Researcher: This site offers greasy valine, leucine and isoleucine side chains interspersed with histidines and charged groups, so a binder must cover hydrocarbon while accommodating polar neighbours. The target is ATP synthase F1 subunit delta from Alicyclobacillus, and the binder is a 63-residue helical minibinder.

Target sequence: MLSGAVTNRYTQGLFKFAEQQQAVDKVDESLKLLADVLGAHPKLQDILNHPLIDADSKANAITNVFGEALDPLVARFVKVLLNRGRGGYIAAIYERFHALAQAAKGELTVEVQSAMPLAEEQLQEIEKHLSASLNKKVRASLHVDPDLIAGCRIRVGDRVIDATIRGALAQFSQKLVSGATKEGTL

Starting binder: QSRIEIAIEEVEEAEKEVKEEIKNSGLSGEEKKKRLKLYTRLFRAFLKEFRKKLEKEEAEANQ

In silico complex, binder last:
């Protein structure tokens, strides 16, 4: 009955905006609340799908009741879904959004700071080696900083590791607790 | 009986059923209190929107 393509499109769009607003966790919590409340009682589902309640009335009731418990993105998103007649997708969207949110937590983003541009292949080598070392999916982003003294740095959160690309990967997990490499090259 | 009035009655019946389900649940007393408060607000919000729509339709019909 529900379209997997429609579910995926709304979920991917919402997830992208949530990432841009650094609100993935809050959006996930808001969607869980809606899915739990609206899904726990079949009679409430009947009201949500009721043909005589227009979409704006449904959305207003939901957003007024939940108030600040809903992230503003979710409040707007619910109005969009209901105006498109897709209120029945909320639970499916939550399930897929939650899977994306959990996968993102297993993904580690690192910043590679380099005095010179790196080839895409070099970035992929860093991702591959860090992923194997950390047992997590690693996404590397390049930041070219001509003011660097030499070589490259790999930033993970507030930790910095300085080394050649191959050497940095071997020492990365060992250096996370030290913090000693902030200023220097390795 | 208008279709909006029928919908209002259905919401009122649904509210009673949902509250009874919560009262009879295995949830803790604090969780029951939180859920009863939330669903009361939610059903009242739906009824308010339905009654507002009914009043608007009645006003338009009297013109």
């Amino acid at each position: 009955m529900l379209s997997g393509a429609v579910t995926n499109r709304y979920t991917q769009g919402l997830f992208k905006f949530a990432e841009q607003q650094q609100a993935v966790d809050k959006v996930d919590e808001s969607l869980k609340l809606l899915a739990d409340v609206l899904g726990a009682h079949p009679k409430l589902q009947d009201i949500l799908n009721h043909p005589l309640i227009d979409a704006d009335s449904k959305a207003n009731a939901i957003t007024n009741v939940f108030g600040e418990a809903l992230d503003p993105l979710v409040a707007r998103f619910v109005k969009v879904l209901l105006n498109r007649g897709r209120g029945g997708y909320i639970a499916a969207i939550y399930e897929r959004f939650h899977a994306l949110a959990q996968a993102a937590k297993g993904e580690l983003t690192v910043e590679v700071q380099s005095a010179m541009p790196l080839a895409e292949e070099q970035l992929q080598e860093i991702e591959k080696h860090l992923s194997a070392s950390l047992n997590k999916k690693v996404r590397a982003s390049l930041h070219v900083d001509p003011d660097l003294i030499a070589g490259c740095r790999i930033r993970v959160g507030d930790r910095v590791i300085d080394a050649t690309i191959r050497g940095a990967l071997a020492q990365f997990s060992q250096k996370l607790v030290s913090g000693a490499t902030k200023e220097g090259t390795l | 009986q208008s279709r909006i009035e029928i919908a209002i009655e259905e919401v009122e019946e649904a509210e009673k059923e949902v509250k009874e389900e919560i009262k009879n649940s295995g949830l803790s007393g604090e969780e029951k209190k939180k859920r009863l408060k939330l669903y009361t607000r939610l059903f009242r919000a739906f009824l308010k929107e339905f009654r507002k729509k009914l009043e608007k339709e009645e006003a338009e019909a009297n013109q």

Modeller: All structures and binding effects here are computed estimates, untested by experiment. Two binder helices face the target, the first along H41, K43, I47, H50 and L52, the second across V37, L44, I53, A61 and V65.

Researcher: Tell me whether I4Y in the binder's first helix affects binding.

Modeller: It doesn't appear to in the prediction. I4 only grazes target L52, whereas tyrosine lies against I53 and hydrogen-bonds to D54. Elsewhere, binder F50 gains target I47 and binder Y39 loses L44, so the changes may cancel. The starting design remains the running best.

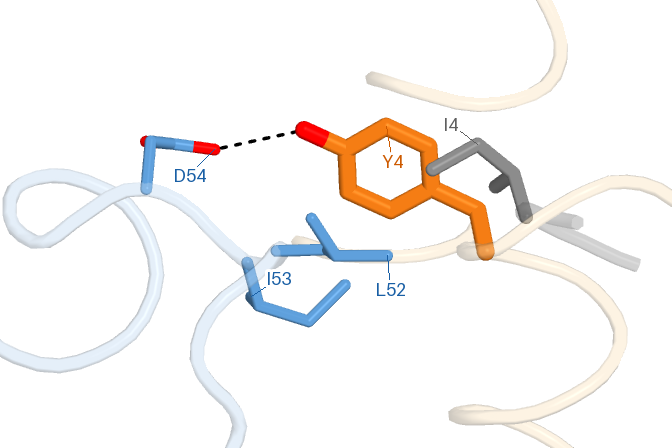
I4Y beside target L52, I53 and D54, with the old side chain gray, the new one orange and target residues blue. Here and below, any dashes link polar atoms that lie close in one sampled model; only those that persist from model to model count as bonds in the text.

Researcher: Is E21H harmful or helpful to the complex?

Modeller: Helpful, as modelled. This first-helix glutamate hydrogen-bonds to target H41, and histidine rests against that residue instead. Binder R35 and K53 also pick up target V37 and L52. A ring may suit the flat face of H41 better than a flexible carboxylate does. E21H joins the running best.

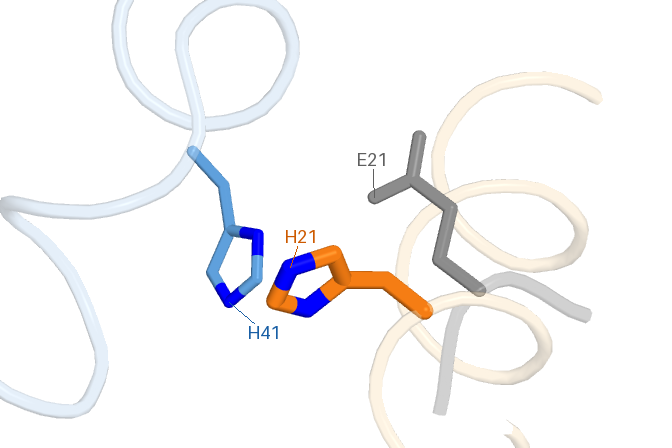
E21H beside target H41.

Researcher: Label R41Y+E49Q, both in the second helix, as gain, loss or neutral.

Modeller: A large predicted loss, so it is dropped. Binder R41 lies against target V65 and hydrogen-bonds to its backbone, while E49 touches I53 and S57. The variant has no reliable placement, so its contacts are unknown. Losing arginine's reach or glutamate's charge could matter, but I can't separate them.

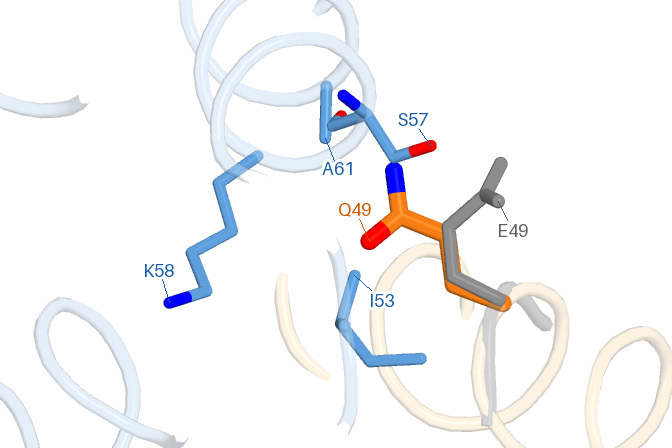
E49Q, overlaid on the earlier design's pose, with target I53, S57, K58 and A61.

Researcher: Would ordering R3D give me a better binder than I have now?

Modeller: No, a worse one by prediction, and R3 stays. Both side chains touch target L52 from the start of the first helix. However, binder E17 loses its salt bridge to target K43, and R35 and E49 lose V37 and I53. The charge reversal may shift the binder, though the local contact doesn't explain the decline.

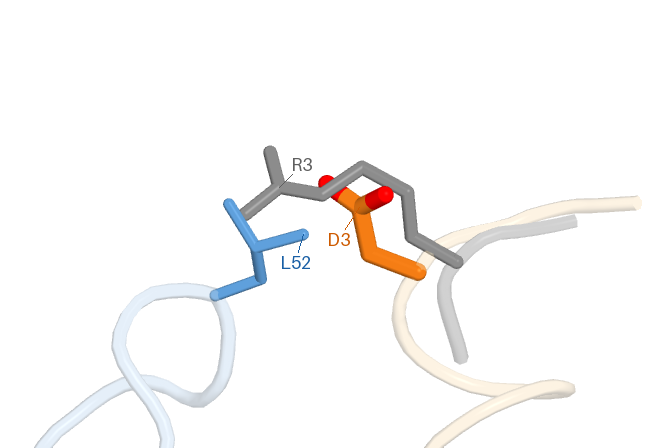
R3D beside target L52, with the old binder overlaid on the new pose.

Researcher: Does E17K+F43M change how the binder holds the target?

Modeller: It seems to: predicted binding weakens sharply, and neither is kept. Lysine gives up the salt bridge to target K43 and moves to H41. In the second helix, methionine keeps target L44 but loses phenylalanine's contact with I47. Binder V18 and H21 also slide from H41 to A40. Facing like charges and thinner hydrophobic cover are both plausible causes.

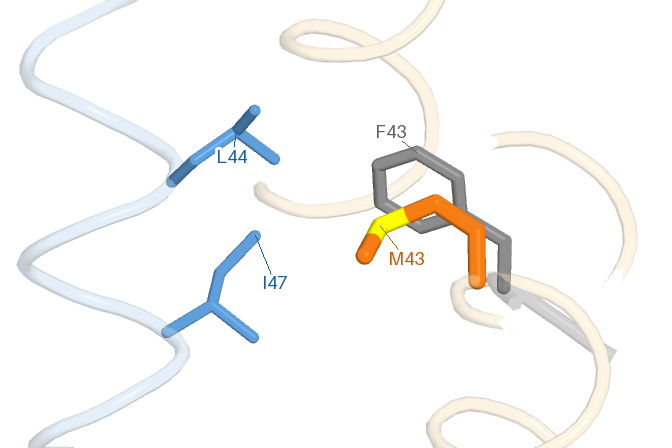
F43M beside target L44 and I47.

Researcher: Does R3E+R41K help or harm?

Modeller: It harms the modelled complex, so both arginines stay. Glutamate hardly reaches target L52, and lysine keeps V65 but loses the backbone hydrogen bond. The decline echoes R3D and would fit a dislike of acid at position 3, although lysine may contribute.

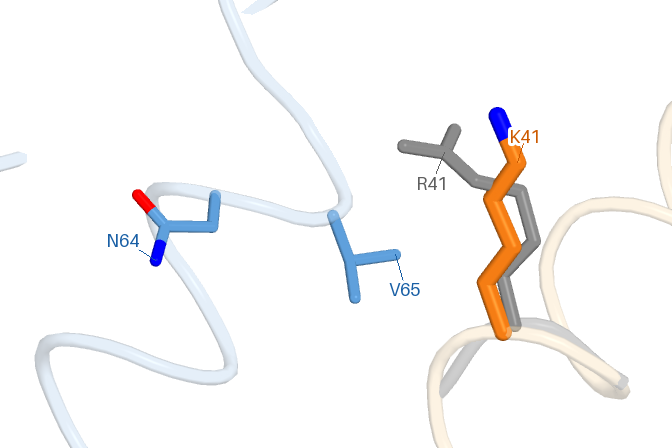
R41K beside target N64 and V65.

Researcher: Is E10D+V11I a gain, a loss or neutral?

Modeller: A predicted gain. In the running best, E10 only brushes target H50, whereas the shorter aspartate sits against it and forms a hydrogen bond. Next along the first helix, isoleucine keeps valine's contact with target I47 and extends to I53. Binder A14 gains I47 too, although the E17 salt bridge lapses. A better-placed carboxylate and extra hydrocarbon could each help, and both substitutions are carried forward.

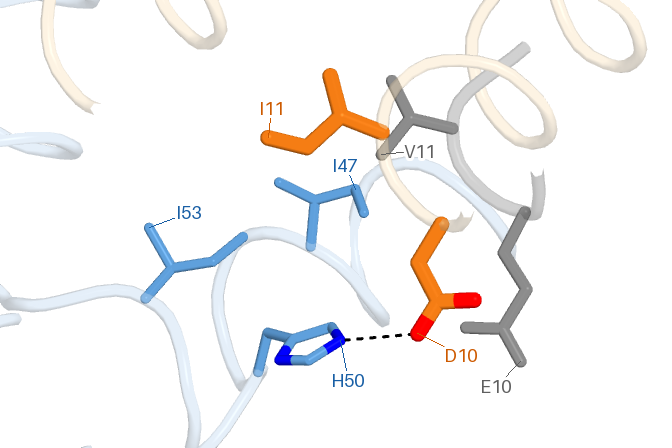
E10D and V11I with target I47, H50 and I53.

Researcher: Would I get a better binder by ordering I4D+F46I?

Modeller: Yes, the prediction is a better binder, and this becomes the running best. Neither residue at position 4 has a lasting target contact. In the second helix, F46 touches target L44, I47, L48, K58 and A61, while isoleucine keeps only I47 and A61. Yet binder I22 gains H41, L42 gains I62 and the E17 salt bridge returns, though Y39 loses a hydrogen bond to H41. A smaller side chain may let the helices settle better, but I4D could also contribute indirectly.

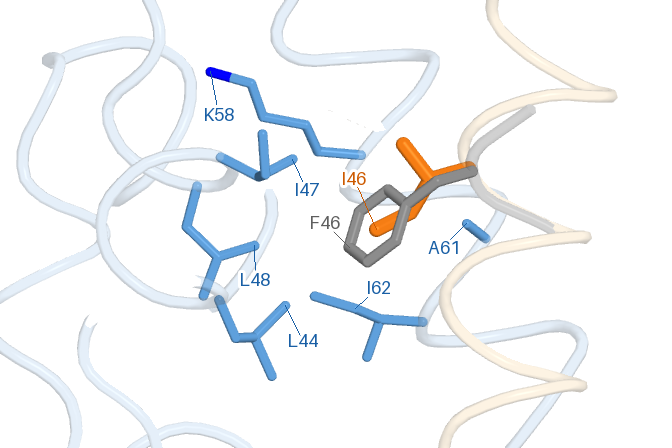
F46I with target L44, I47, L48, K58, A61 and I62.

Researcher: Tell me whether A45K affects binding.

Modeller: It seems to: modelled binding weakens drastically, so alanine stays. Its methyl group, on the second helix, meets target A61, while the lysine variant finds no convincing pose. Two facing alanines imply a close approach, probably with little room for a long, charged side chain.

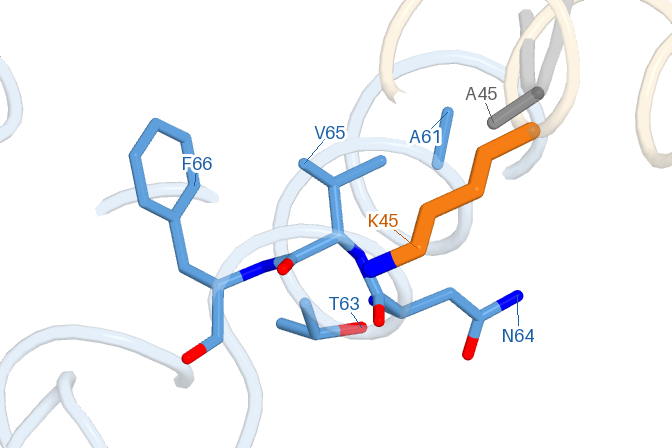
A45K, overlaid on the earlier design's pose, near target A61, N64 and V65.

Researcher: Is Y39G+A45L helpful or harmful?

Modeller: Very harmful in the prediction, and it is set aside. Binder Y39 covers target V37, H41 and L44 and hydrogen-bonds to the V37 backbone. Glycine removes that side chain and tends to loosen helices, while leucine adds bulk opposite A61. Either could account for the variant having no dependable placement.

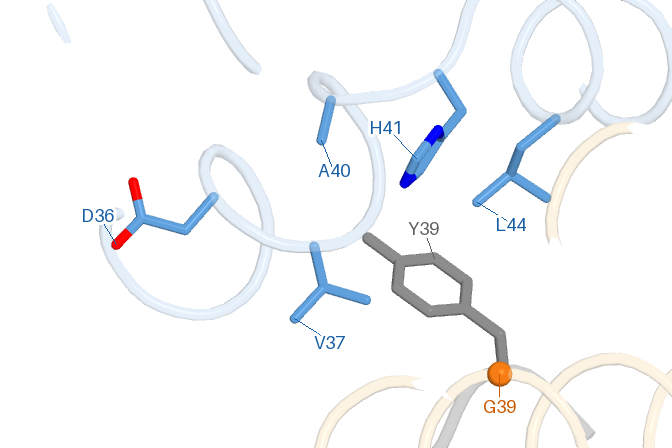
Y39G, overlaid on the earlier design's pose, near target V37, H41 and L44.

Researcher: How would you label H21G+E49K: gain, loss or neutral?

Modeller: A heavy predicted loss, leaving the running best unchanged. Glycine removes the ring that meets target H41. By now binder E49 lies along target S57, N60 and A61, with a backbone hydrogen bond involving S57 and another hydrogen bond to N64. Lysine might disrupt that polar network, but the pose is too uncertain to show it or apportion blame.

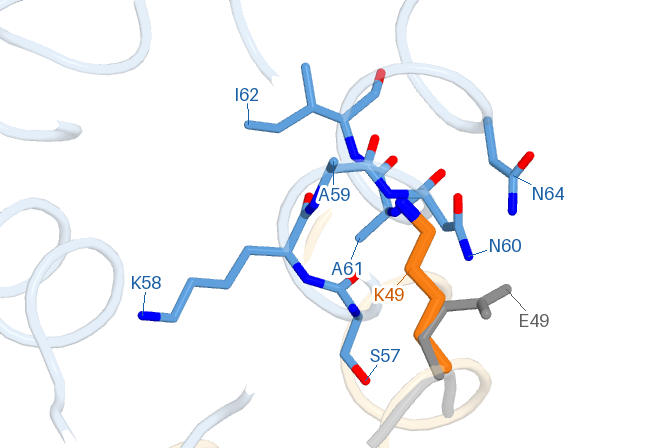
E49K, overlaid on the earlier design's pose, near target S57, N60, A61 and N64.

Researcher: Would A7G+E13R be a better binder to order?

Modeller: No, it is predicted to be much worse and isn't adopted. Binder A7 only skims target H50, L52 and I53, and E13 has no persistent contact, so the contacts don't explain why the variant lacks a credible pose. Glycine might destabilise the first helix, or the charge reversal might disturb it.

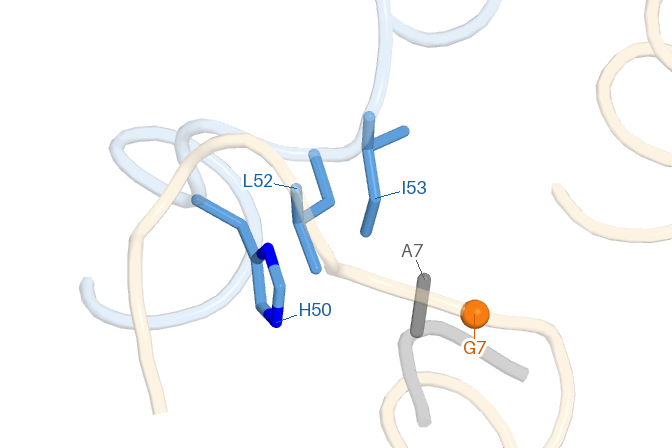
A7G, overlaid on the earlier design's pose, near target H50, L52 and I53.

Researcher: Does F50H make any difference to binding?

Modeller: It seems to: computed binding falls steeply, so F50 is retained. This second-helix phenylalanine rests on target I53, and with histidine the binder can't be placed reliably. I infer that this spot needs a nonpolar surface, which a smaller, polar ring supplies poorly.

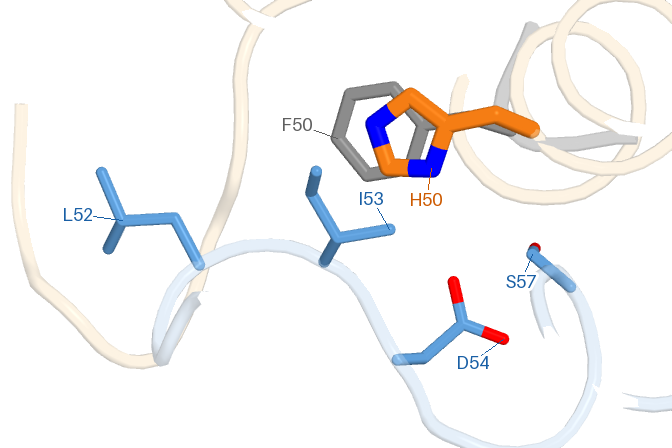
F50H, overlaid on the earlier design's pose, near target L52, I53, D54 and S57.

Researcher: Is R41K+L42V harmful or helpful?

Modeller: Neither; the prediction is roughly neutral, and the running best stands. Lysine loses the backbone hydrogen bond to target V65 and nearly all contact with it. Valine keeps L44 but falls short of I62 and V65, which leucine reaches. Those contacts look dispensable here, which hints that R3E drove the earlier decline with R41K, though the surrounding design differs.

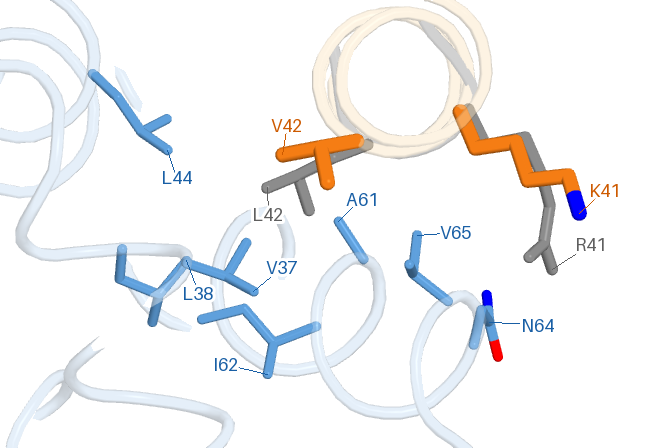
R41K and L42V with target L44, I62, N64 and V65.

Researcher: Gain, loss or neutral for A45L+I46M?

Modeller: A large modelled loss, so neither is kept. Leucine meets target N64 instead of A61, while methionine preserves isoleucine's contacts with I47 and A61. Binder R41 gains a hydrogen bond to the N64 backbone, but H21 loses H41, L38 loses V37 and Y39 loses its bond to the V37 backbone. Bulk at position 45 may lever the binder aside, consistent with A45K, although methionine's share is unresolved.

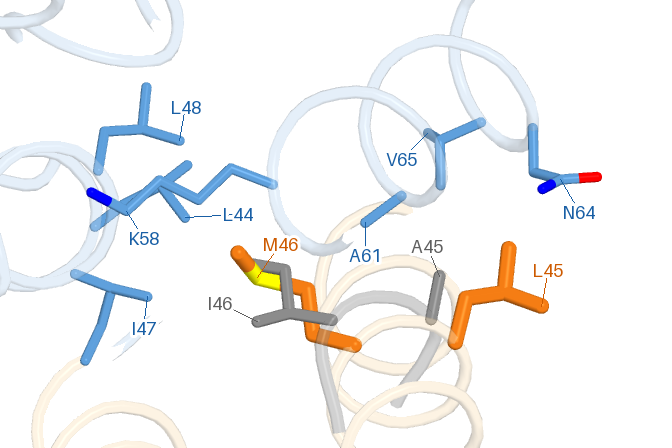
A45L and I46M with target I47, A61 and N64.

Researcher: Which design comes out best overall?

Modeller: The one carrying I4D+E10D+V11I+E21H+F46I. It has a confidently modelled interface and is predicted to bind far better than the start.

Final binder: QSRDEIAIEDIEEAEKEVKEHIKNSGLSGEEKKKRLKLYTRLFRAILKEFRKKLEKEEAEANQ

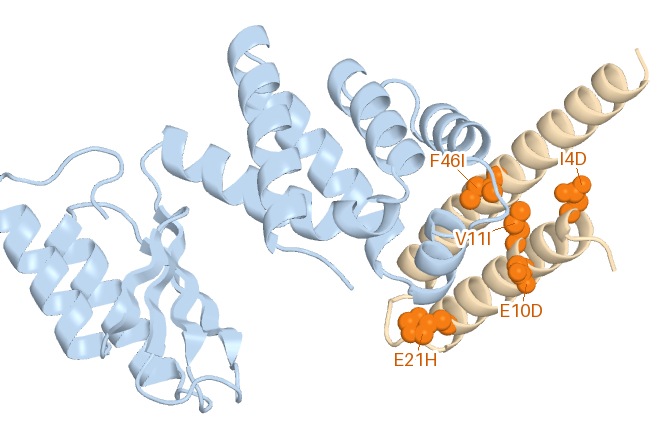
The final complex, with the target pale blue, the binder pale orange and side chains that differ from the start as orange spheres.

Researcher: What does this target want from a binder?

Modeller: The predictions favor a closely fitted hydrophobic centre, with binder I11 and I46 against target I47, F43 against L44, F50 against I53, and a small A45 opposite A61. Around it they favor a histidine at 21 and tyrosine at 39 beside target H41, a short acid at 10 for H50, glutamates at 17 for K43 and at 49 for N64, and arginine at 3 by L52. The evidence is firmest at 3, 21, 45 and 50, where single substitutions shift the outcome; the rest relies on contacts and paired changes.

They disfavor acid at 3, bulk at 45 and a polar ring at 50. Glycine in the helices and reversing the glutamates' charge also look risky, though only seen in pairs. Position 4, and the conservative pair at 41 and 42, appear more forgiving. Extra contacts alone don't guarantee better predicted binding, and how the two helices sit together on the target seems to matter more.